The target is the alkaline shock protein from Brochothrix: MVQALNHEELGQVEVAPEVLGVIASIAASEVEGVVDMHGTFYNALAEKFGRVNYTKGVKIDMINDAIVVDVYVTVAYGKAIPLVAEAVQENVQSTIYTMTNLDIREVNIHVVDIQIVKHA

We start from this nanobody, with each chain numbered sequentially: EVQLVESGGGLVEAGGSLRLSCVASGLTSSLKAMAWFRQVPGQEREFVSHIIVLSGRTYYADSVKGRFTISRDNAKNAMYLQMNELKPDDTAVYYCAALRRVGLPRLRPDSVDFWGQGTQVTVSS

In silico complex, binder last:
Amino acid sequence: MVQALNHEELGQVEVAPEVLGVIASIAASEVEGVVDMHGTFYNALAEKFGRVNYTKGVKIDMINDAIVVDVYVTVAYGKAIPLVAEAVQENVQSTIYTMTNLDIREVNIHVVDIQIVKHA
Amino acid sequence: EVQLVESGGGLVEAGGSLRLSCVASGLTSSLKAMAWFRQVPGQEREFVSHIIVLSGRTYYADSVKGRFTISRDNAKNAMYLQMNELKPDDTAVYYCAALRRVGLPRLRPDSVDFWGQGTQVTVSS
Repeated sequence: MVQALNHEELGQVEVAPEVLGVIASIAASEVEGVVDMHGTFYNALAEKFGRVNYTKGVKIDMINDAIVVDVYVTVAYGKAIPLVAEAVQENVQSTIYTMTNLDIREVNIHVVDIQIVKHA
Repeated sequence: EVQLVESGGGLVEAGGSLRLSCVASGLTSSLKAMAWFRQVPGQEREFVSHIIVLSGRTYYADSVKGRFTISRDNAKNAMYLQMNELKPDDTAVYYCAALRRVGLPRLRPDSVDFWGQGTQVTVSS
């Protein structure tokens, strides 16, 4: 569980790592040039807080109370990969912060495929 | 489903300032970014600036950096472009634009989902 910032001392708010993964996955998919989120299974060993959470195309790690997000995306052919990656990093960080008030230590972008997207 | 209405255009002397406004109506909750483009007759629409709705992050074309400032008022569903130090080369029809996706730093016209009708800005020598 990840502890969110408390308000007016009513108690504590905690966010499951799985929820962060869902938020990150949706935020990445909203970016122009991202075609799909790849579900990648990797044999990541549990770190300080017990386990790595796998959500469609996202891995969340909790290390020393810091949140590290790894995002795996397919990018549309013809889009500038560095620009797409930067926009994904920014949108993921901003969306998580807006929804949970949690700051992300780092967002790592892995472009794992390129696809041609047909326009209507 | 989304309508965009620009205002604030007009005639101004070089070195002067104008502030453009764009009010969005309809299904505005679907918007992820808003932008300004401009067009000189006979040329393609040129990217000027855009703002990401959620984060408030802004991007500018090199030709306007330092002179133009984009901003947004969520409560009013309004976007603004403050244009300072205007030059004759800034003369164009300015279009409000909106996107259902989070746009890349430099938008192309084909990234835009909704356009306004445009407002004329004329900068005299």

Every structure and change in binding here comes from computation, not measurement.

## Candidate 1

If we change the binder's Lys32 to Ala, Arg101 to Asp and Leu104 to Val, binding is predicted to go down. Lys32 loses its salt bridge to target Glu30, and Arg101 its hydrogen bonds to the target backbone at Ser29, Val31 and Val34. The binder settles differently, with Ala32 against target Thr40 and Tyr54, Asp101 paired with target Lys59, and Val104 on target Val112. An acid may be unwelcome among the original site's glutamates. The starting design remains the running best.

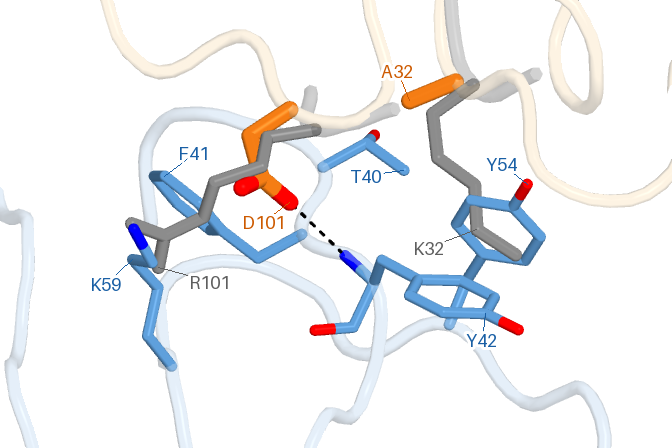
Arg101 to Asp and Lys32 to Ala, with the old binder overlaid on the new pose: old side chains are gray, new ones orange, and target residues, including Phe41 and Lys59, blue. Throughout, dashed lines are the polar contacts of just the one model drawn; the text goes by what most predictions agree on, which may be fewer bonds.

## Candidate 2

Predicted binding, given Lys32 to Ser and Leu54 to Phe, drops sharply. Binder Leu54 originally rests on target Thr95 and Thr98, but the variant has no reliable placement. Serine cannot keep the salt bridge to target Glu30, a plausible cost, though we cannot separate the two replacements.

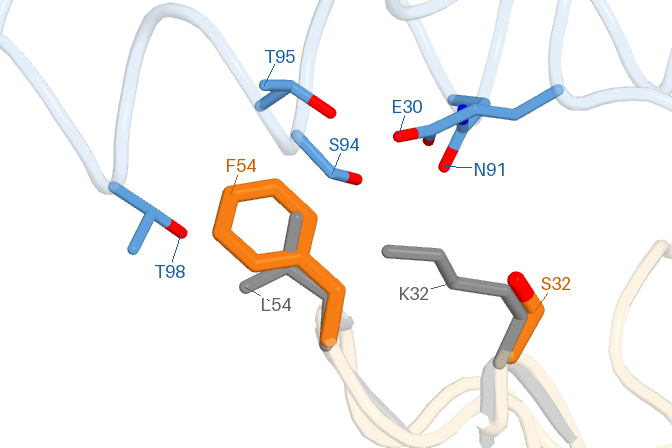
Leu54 to Phe and Lys32 to Ser, overlaid on the earlier pose near target Glu30, Thr95 and Thr98.

## Candidate 3

The form with Val102 to Tyr and Ser111 to His is expected to grip far less tightly. In the running best, Val102 makes backbone hydrogen bonds with target Glu30 and Glu32 and nestles against target Val31 and Asn91. Binder Ser111 also hydrogen bonds to Glu32. No convincing complex emerges, perhaps because the rings crowd this close approach.

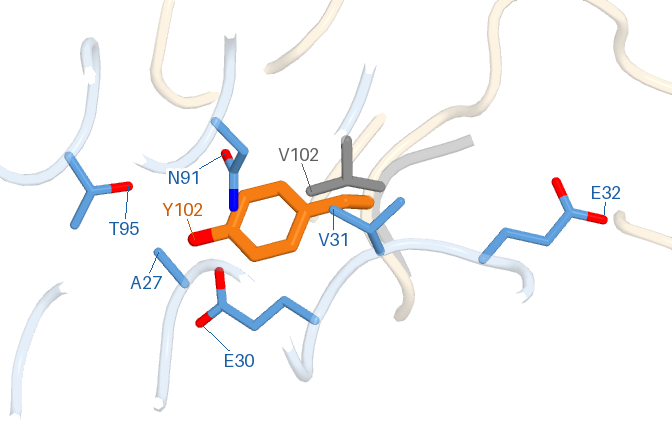
Val102 to Tyr, set on the earlier pose among target Glu30, Val31 and Asn91.

## Candidate 4

Here, Val102 to Leu, Leu104 to Ser and Arg108 to Thr render the modelled binder much less sticky. Its position becomes uncertain. Binder Arg108 has no lasting contact to lose, whereas Leu104 lies against target Glu32 and Val84. Serine probably sacrifices that packing, and leucine may fit poorly in valine's place.

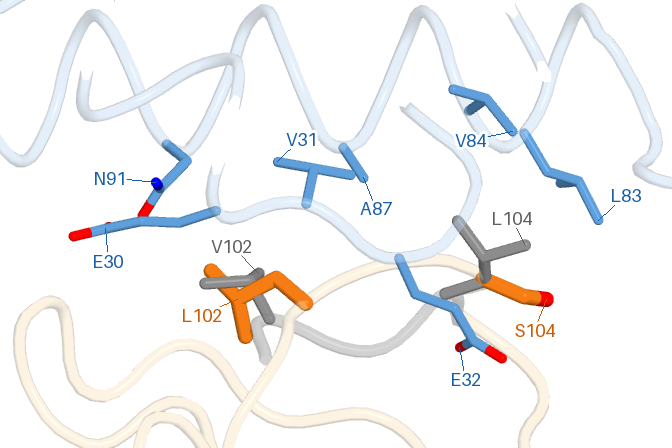
Val102 to Leu and Leu104 to Ser, superimposed on the earlier pose beside target Val31, Glu32 and Val84.

## Candidate 5

Next we assess Leu54 to Gln, Ser55 to Gln and Leu104 to Asp, and computed binding is far weaker than the running best's. The original Ser55 only grazes target Ser94, but both leucines supply hydrophobic packing. With no dependable structure, we can only infer that polar substitutes give this up and that target Glu32 repels the aspartate.

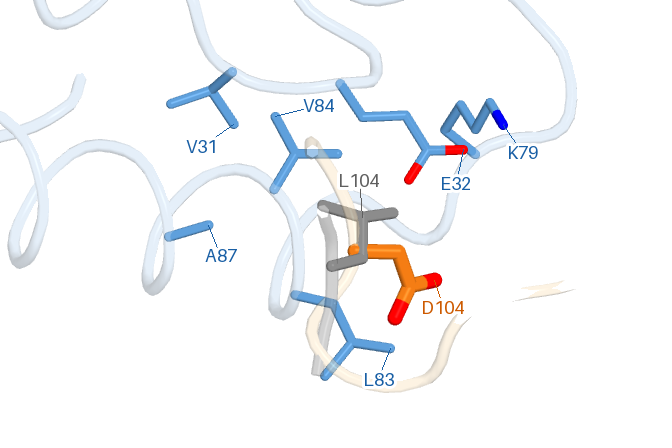
Leu104 to Asp, placed on the earlier pose near target Glu32, Leu83 and Val84.

## Candidate 6

The predicted consequence of Lys32 to His and Val102 to Tyr is greatly weakened binding. Both original residues touch target Glu30, and the variant finds no clear docking position. Histidine, mostly neutral, is likely a poor salt bridge partner, while tyrosine may obstruct the backbone pairing.

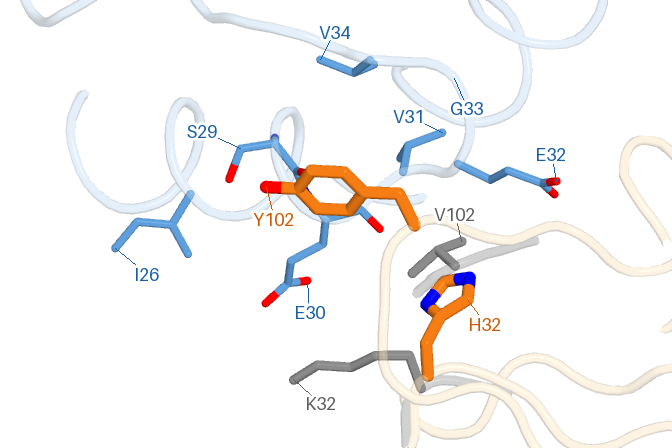
Val102 to Tyr and Lys32 to His, overlaid on the earlier pose along target Ser29 through Val34.

## Candidate 7

If we apply Leu54 to Ser, Arg101 to Leu and Pro105 to Asn, binding is expected to fall steeply. Binder Pro105 has no consistent partner, so the likelier losses are Leu54's packing and Arg101's hydrogen bonds, which a leucine side chain cannot make. The new arrangement is too uncertain to check.

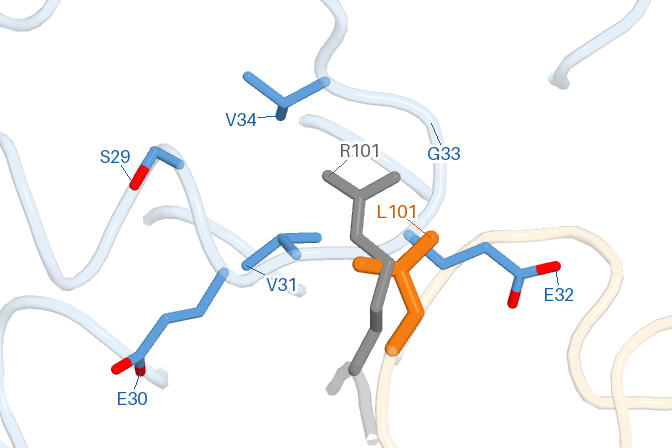
Arg101 to Leu, set on the earlier pose beside target Ser29, Val31, Glu32 and Val34.

## Candidate 8

Modelled binding, given Leu54 to Tyr, Arg101 to Gln and Ser111 to Tyr, plunges. No trustworthy pose results. Glutamine removes a positive charge beside target Glu32, and tyrosine may be too large to reproduce serine's hydrogen bond to that residue.

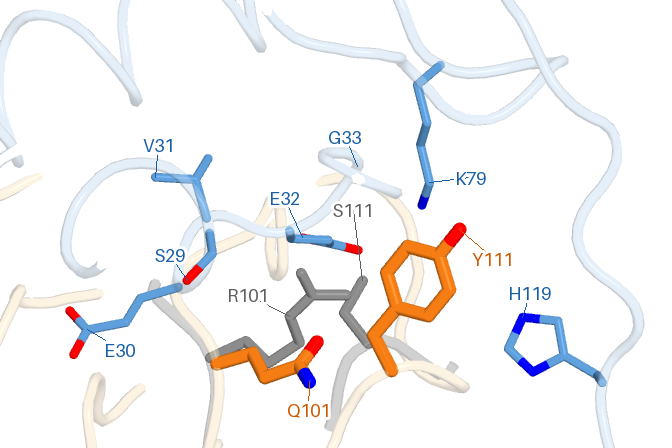
Arg101 to Gln and Ser111 to Tyr, superimposed on the earlier pose near target Glu32 and Lys79.

## Candidate 9

The form with Leu54 to Phe, Ser55 to Asn and Leu104 to Ile is predicted to grip more tightly. Phe54 keeps the packing on target Thr95 and Thr98, and Asn55 turns a glancing contact with target Ser94 into a hydrogen bond. Ile104 retains leucine's contacts and adds the hydrophobic target Leu83. Binder Pro105 now meets target Glu86, although binder Asp110 comes near the like charge of target Glu32. No replacement earns sole credit, and all three enter the running best.

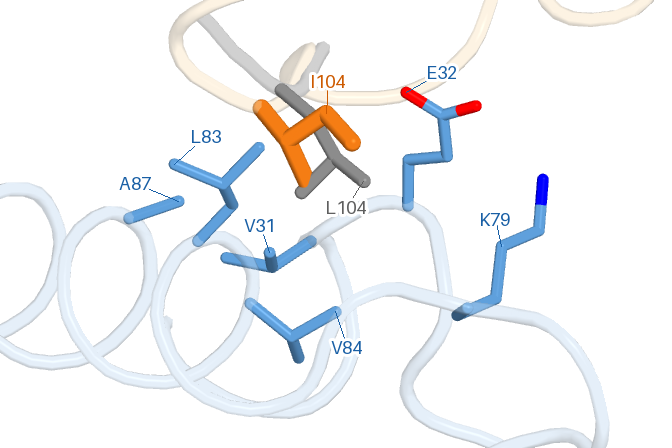
Leu104 to Ile, with target Glu32, Leu83 and Val84.

## Candidate 10

Ile104 to Thr and Pro105 to Tyr make the binder far less sticky in the prediction. Threonine puts a hydroxyl where isoleucine meets target Leu83 and Val84, and tyrosine adds bulk where proline meets target Leu83 and Glu86. Either might explain why the variant cannot be placed reliably.

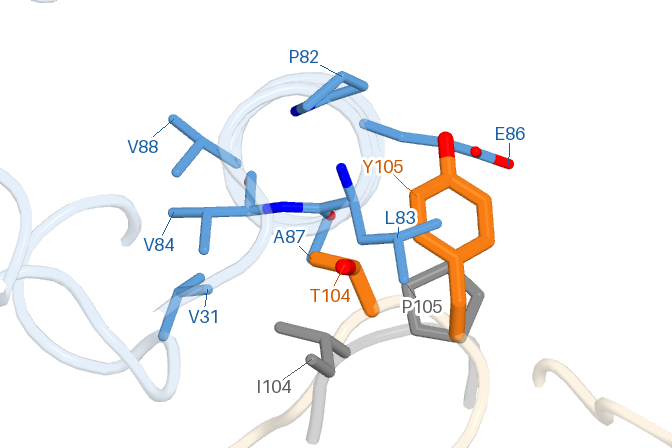
Ile104 to Thr and Pro105 to Tyr, overlaid on the earlier pose near target Leu83, Val84 and Glu86.

## Candidate 11

For the variant with Val102 to His and Pro105 to Met, predicted binding is much weaker than the running best's. Its contacts are unresolved. Both side chains grow, and the snug site of binder Val102, against target Val31 and Asn91, again suggests crowding.

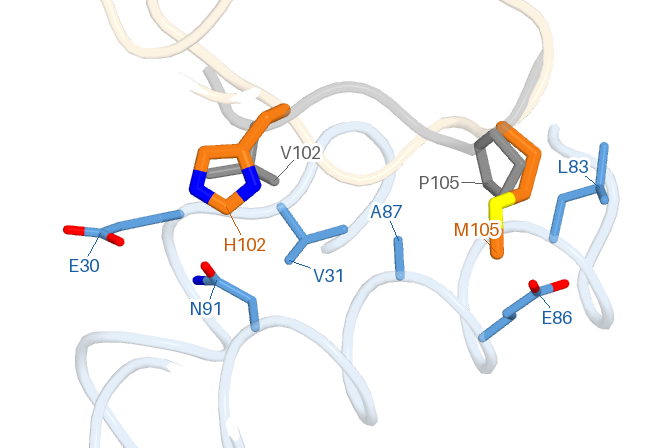
Val102 to His and Pro105 to Met, set on the earlier pose beside target Val31, Glu86 and Asn91.

## Candidate 12

The computed consequence of Lys32 to Arg, Phe54 to Ile and Gly103 to Ser is severely weakened binding. Charge and hydrophobic character are preserved, yet no credible complex appears. Binder Gly103 only brushes target Glu32 and Ala87, so the contacts explain little, though the loop may need glycine's flexibility.

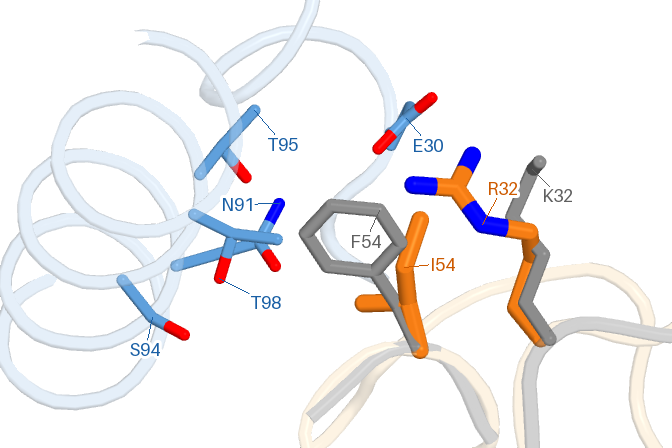
Phe54 to Ile and Lys32 to Arg, placed on the earlier pose near target Glu30, Thr95 and Thr98.

## Candidate 13

If we introduce Asn55 to Pro and Pro105 to Thr, predicted binding goes up. Pro55 trades the hydrogen bond to target Ser94 for packing across Ser94 and Thr98, while Thr105 only skims target Glu86 and Glu90. Binder Phe54 reaches target Met99, and binder Arg57 exchanges its salt bridge to target Glu90 for hydrogen bonds to that residue's backbone and target Asn91. Binder Ile104 lets go of target Glu32. The gain may reflect better seating along the helix, and both replacements carry forward.

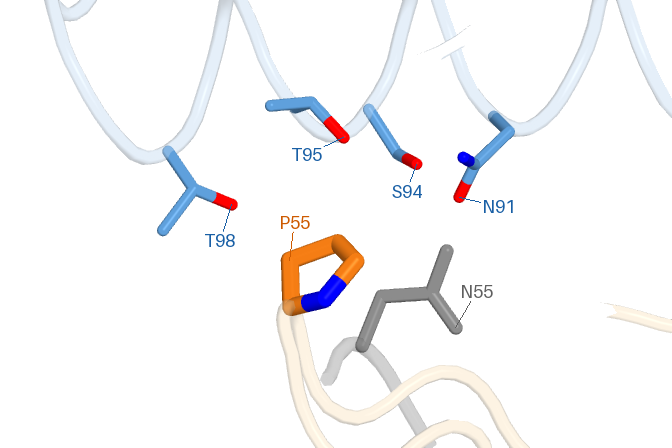
Asn55 to Pro, with target Ser94, Thr95 and Thr98.

## Candidate 14

Expected binding, given Pro55 to Leu and Thr105 to Ser, drops a long way. Leu55 touches target Ser94 but misses Thr98, and Ser105 makes no lasting contact. Binder Arg57 regains its salt bridge but leaves target Asn91 and Ser94. These modest shifts hardly explain so large a fall, although losing proline's rigidity may contribute.

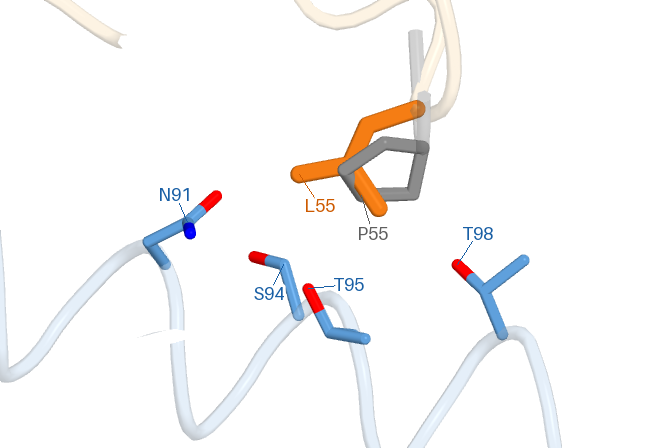
Pro55 to Leu, with target Asn91, Ser94 and Thr98.

## Candidate 15

The form with Pro55 to His and Arg101 to Lys is computed to hold the target more tightly. His55 keeps proline's contacts, adds target Thr95 and hydrogen bonds to target Asn91, as a polar ring can. Lys101 gives up arginine's hydrogen bonds to the target backbone but stays against target Glu32, suggesting that charge matters more there. Binder Arg57 recovers its salt bridge to target Glu90 at the expense of its recently gained hydrogen bonds. Both replacements join the running best, their separate effects unknown.

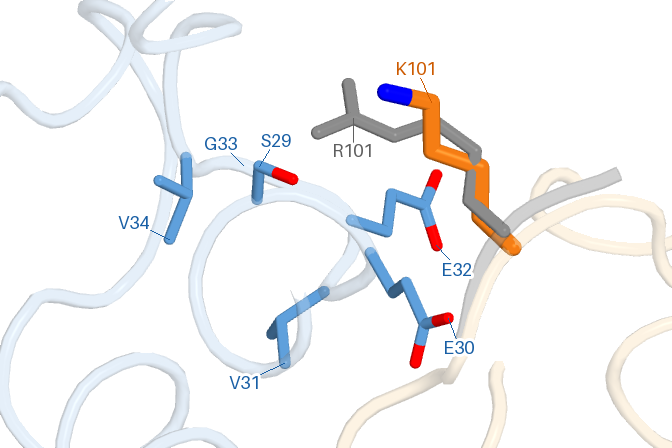
Arg101 to Lys, with target Ser29, Val31, Glu32 and Val34.

## Candidate 16

Here, Lys32 to Arg and Lys101 to Asn leave the modelled binder much less sticky. It has no well-defined placement. Asparagine removes the positive charge beside target Glu32, and arginine may not match lysine's fit against target Glu30. Neither replacement is kept.

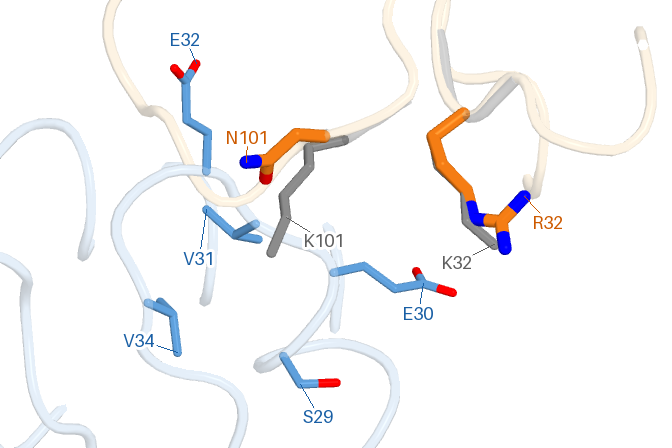
Lys32 to Arg and Lys101 to Asn, overlaid on the earlier pose near target Glu30 and Glu32.

## What the target wants

The best design overall is candidate 15: EVQLVESGGGLVEAGGSLRLSCVASGLTSSLKAMAWFRQVPGQEREFVSHIIVFHGRTYYADSVKGRFTISRDNAKNAMYLQMNELKPDDTAVYYCAALRKVGITRLRPDSVDFWGQGTQVTVSS

It carries Leu54 to Phe, Ser55 to His, Arg101 to Lys, Leu104 to Ile and Pro105 to Thr. Its interface is confidently modelled, and its predicted binding is far better than the start's.

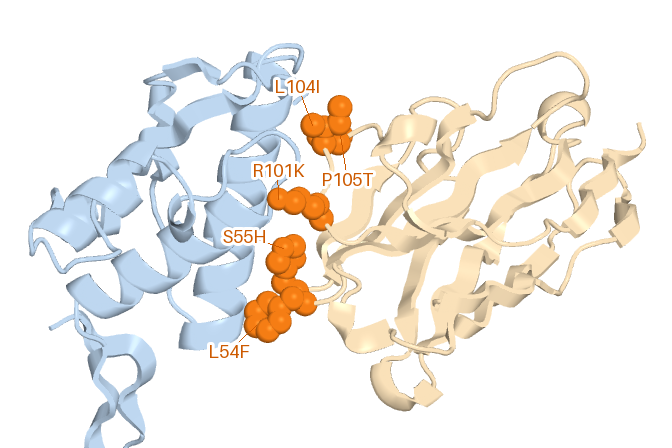
The whole final complex, with the target pale blue, the binder pale orange and the changed side chains as orange spheres.

Around target Glu30 and Glu32, where a helix gives way to a loop, the predictions favor positive charge and compact side chains. On the binder, that means lysine at 32, lysine or arginine at 101, valine at 102 where the backbones pair, and serine at 111 for its hydrogen bond.

Along the target's helical stretch from Leu83 to Met99, they favor hydrophobic packing at both ends and polar contacts between. Binder Ile104 covers target Leu83 and Val84, and binder Phe54 covers target Thr95, Thr98 and Met99. In between, binder Thr105 hydrogen bonds to target Glu86, binder Arg57 and Tyr59 engage target Glu90, and binder His55 reaches target Asn91, though asparagine and proline at 55 also appear in improved designs.

Because the replacements always come in groups, each warning is an inference. Still, the predictions argue against replacing binder Lys32, removing the positive charge at 101, enlarging Val102 or Ser111, or putting polar side chains at 54 or 104.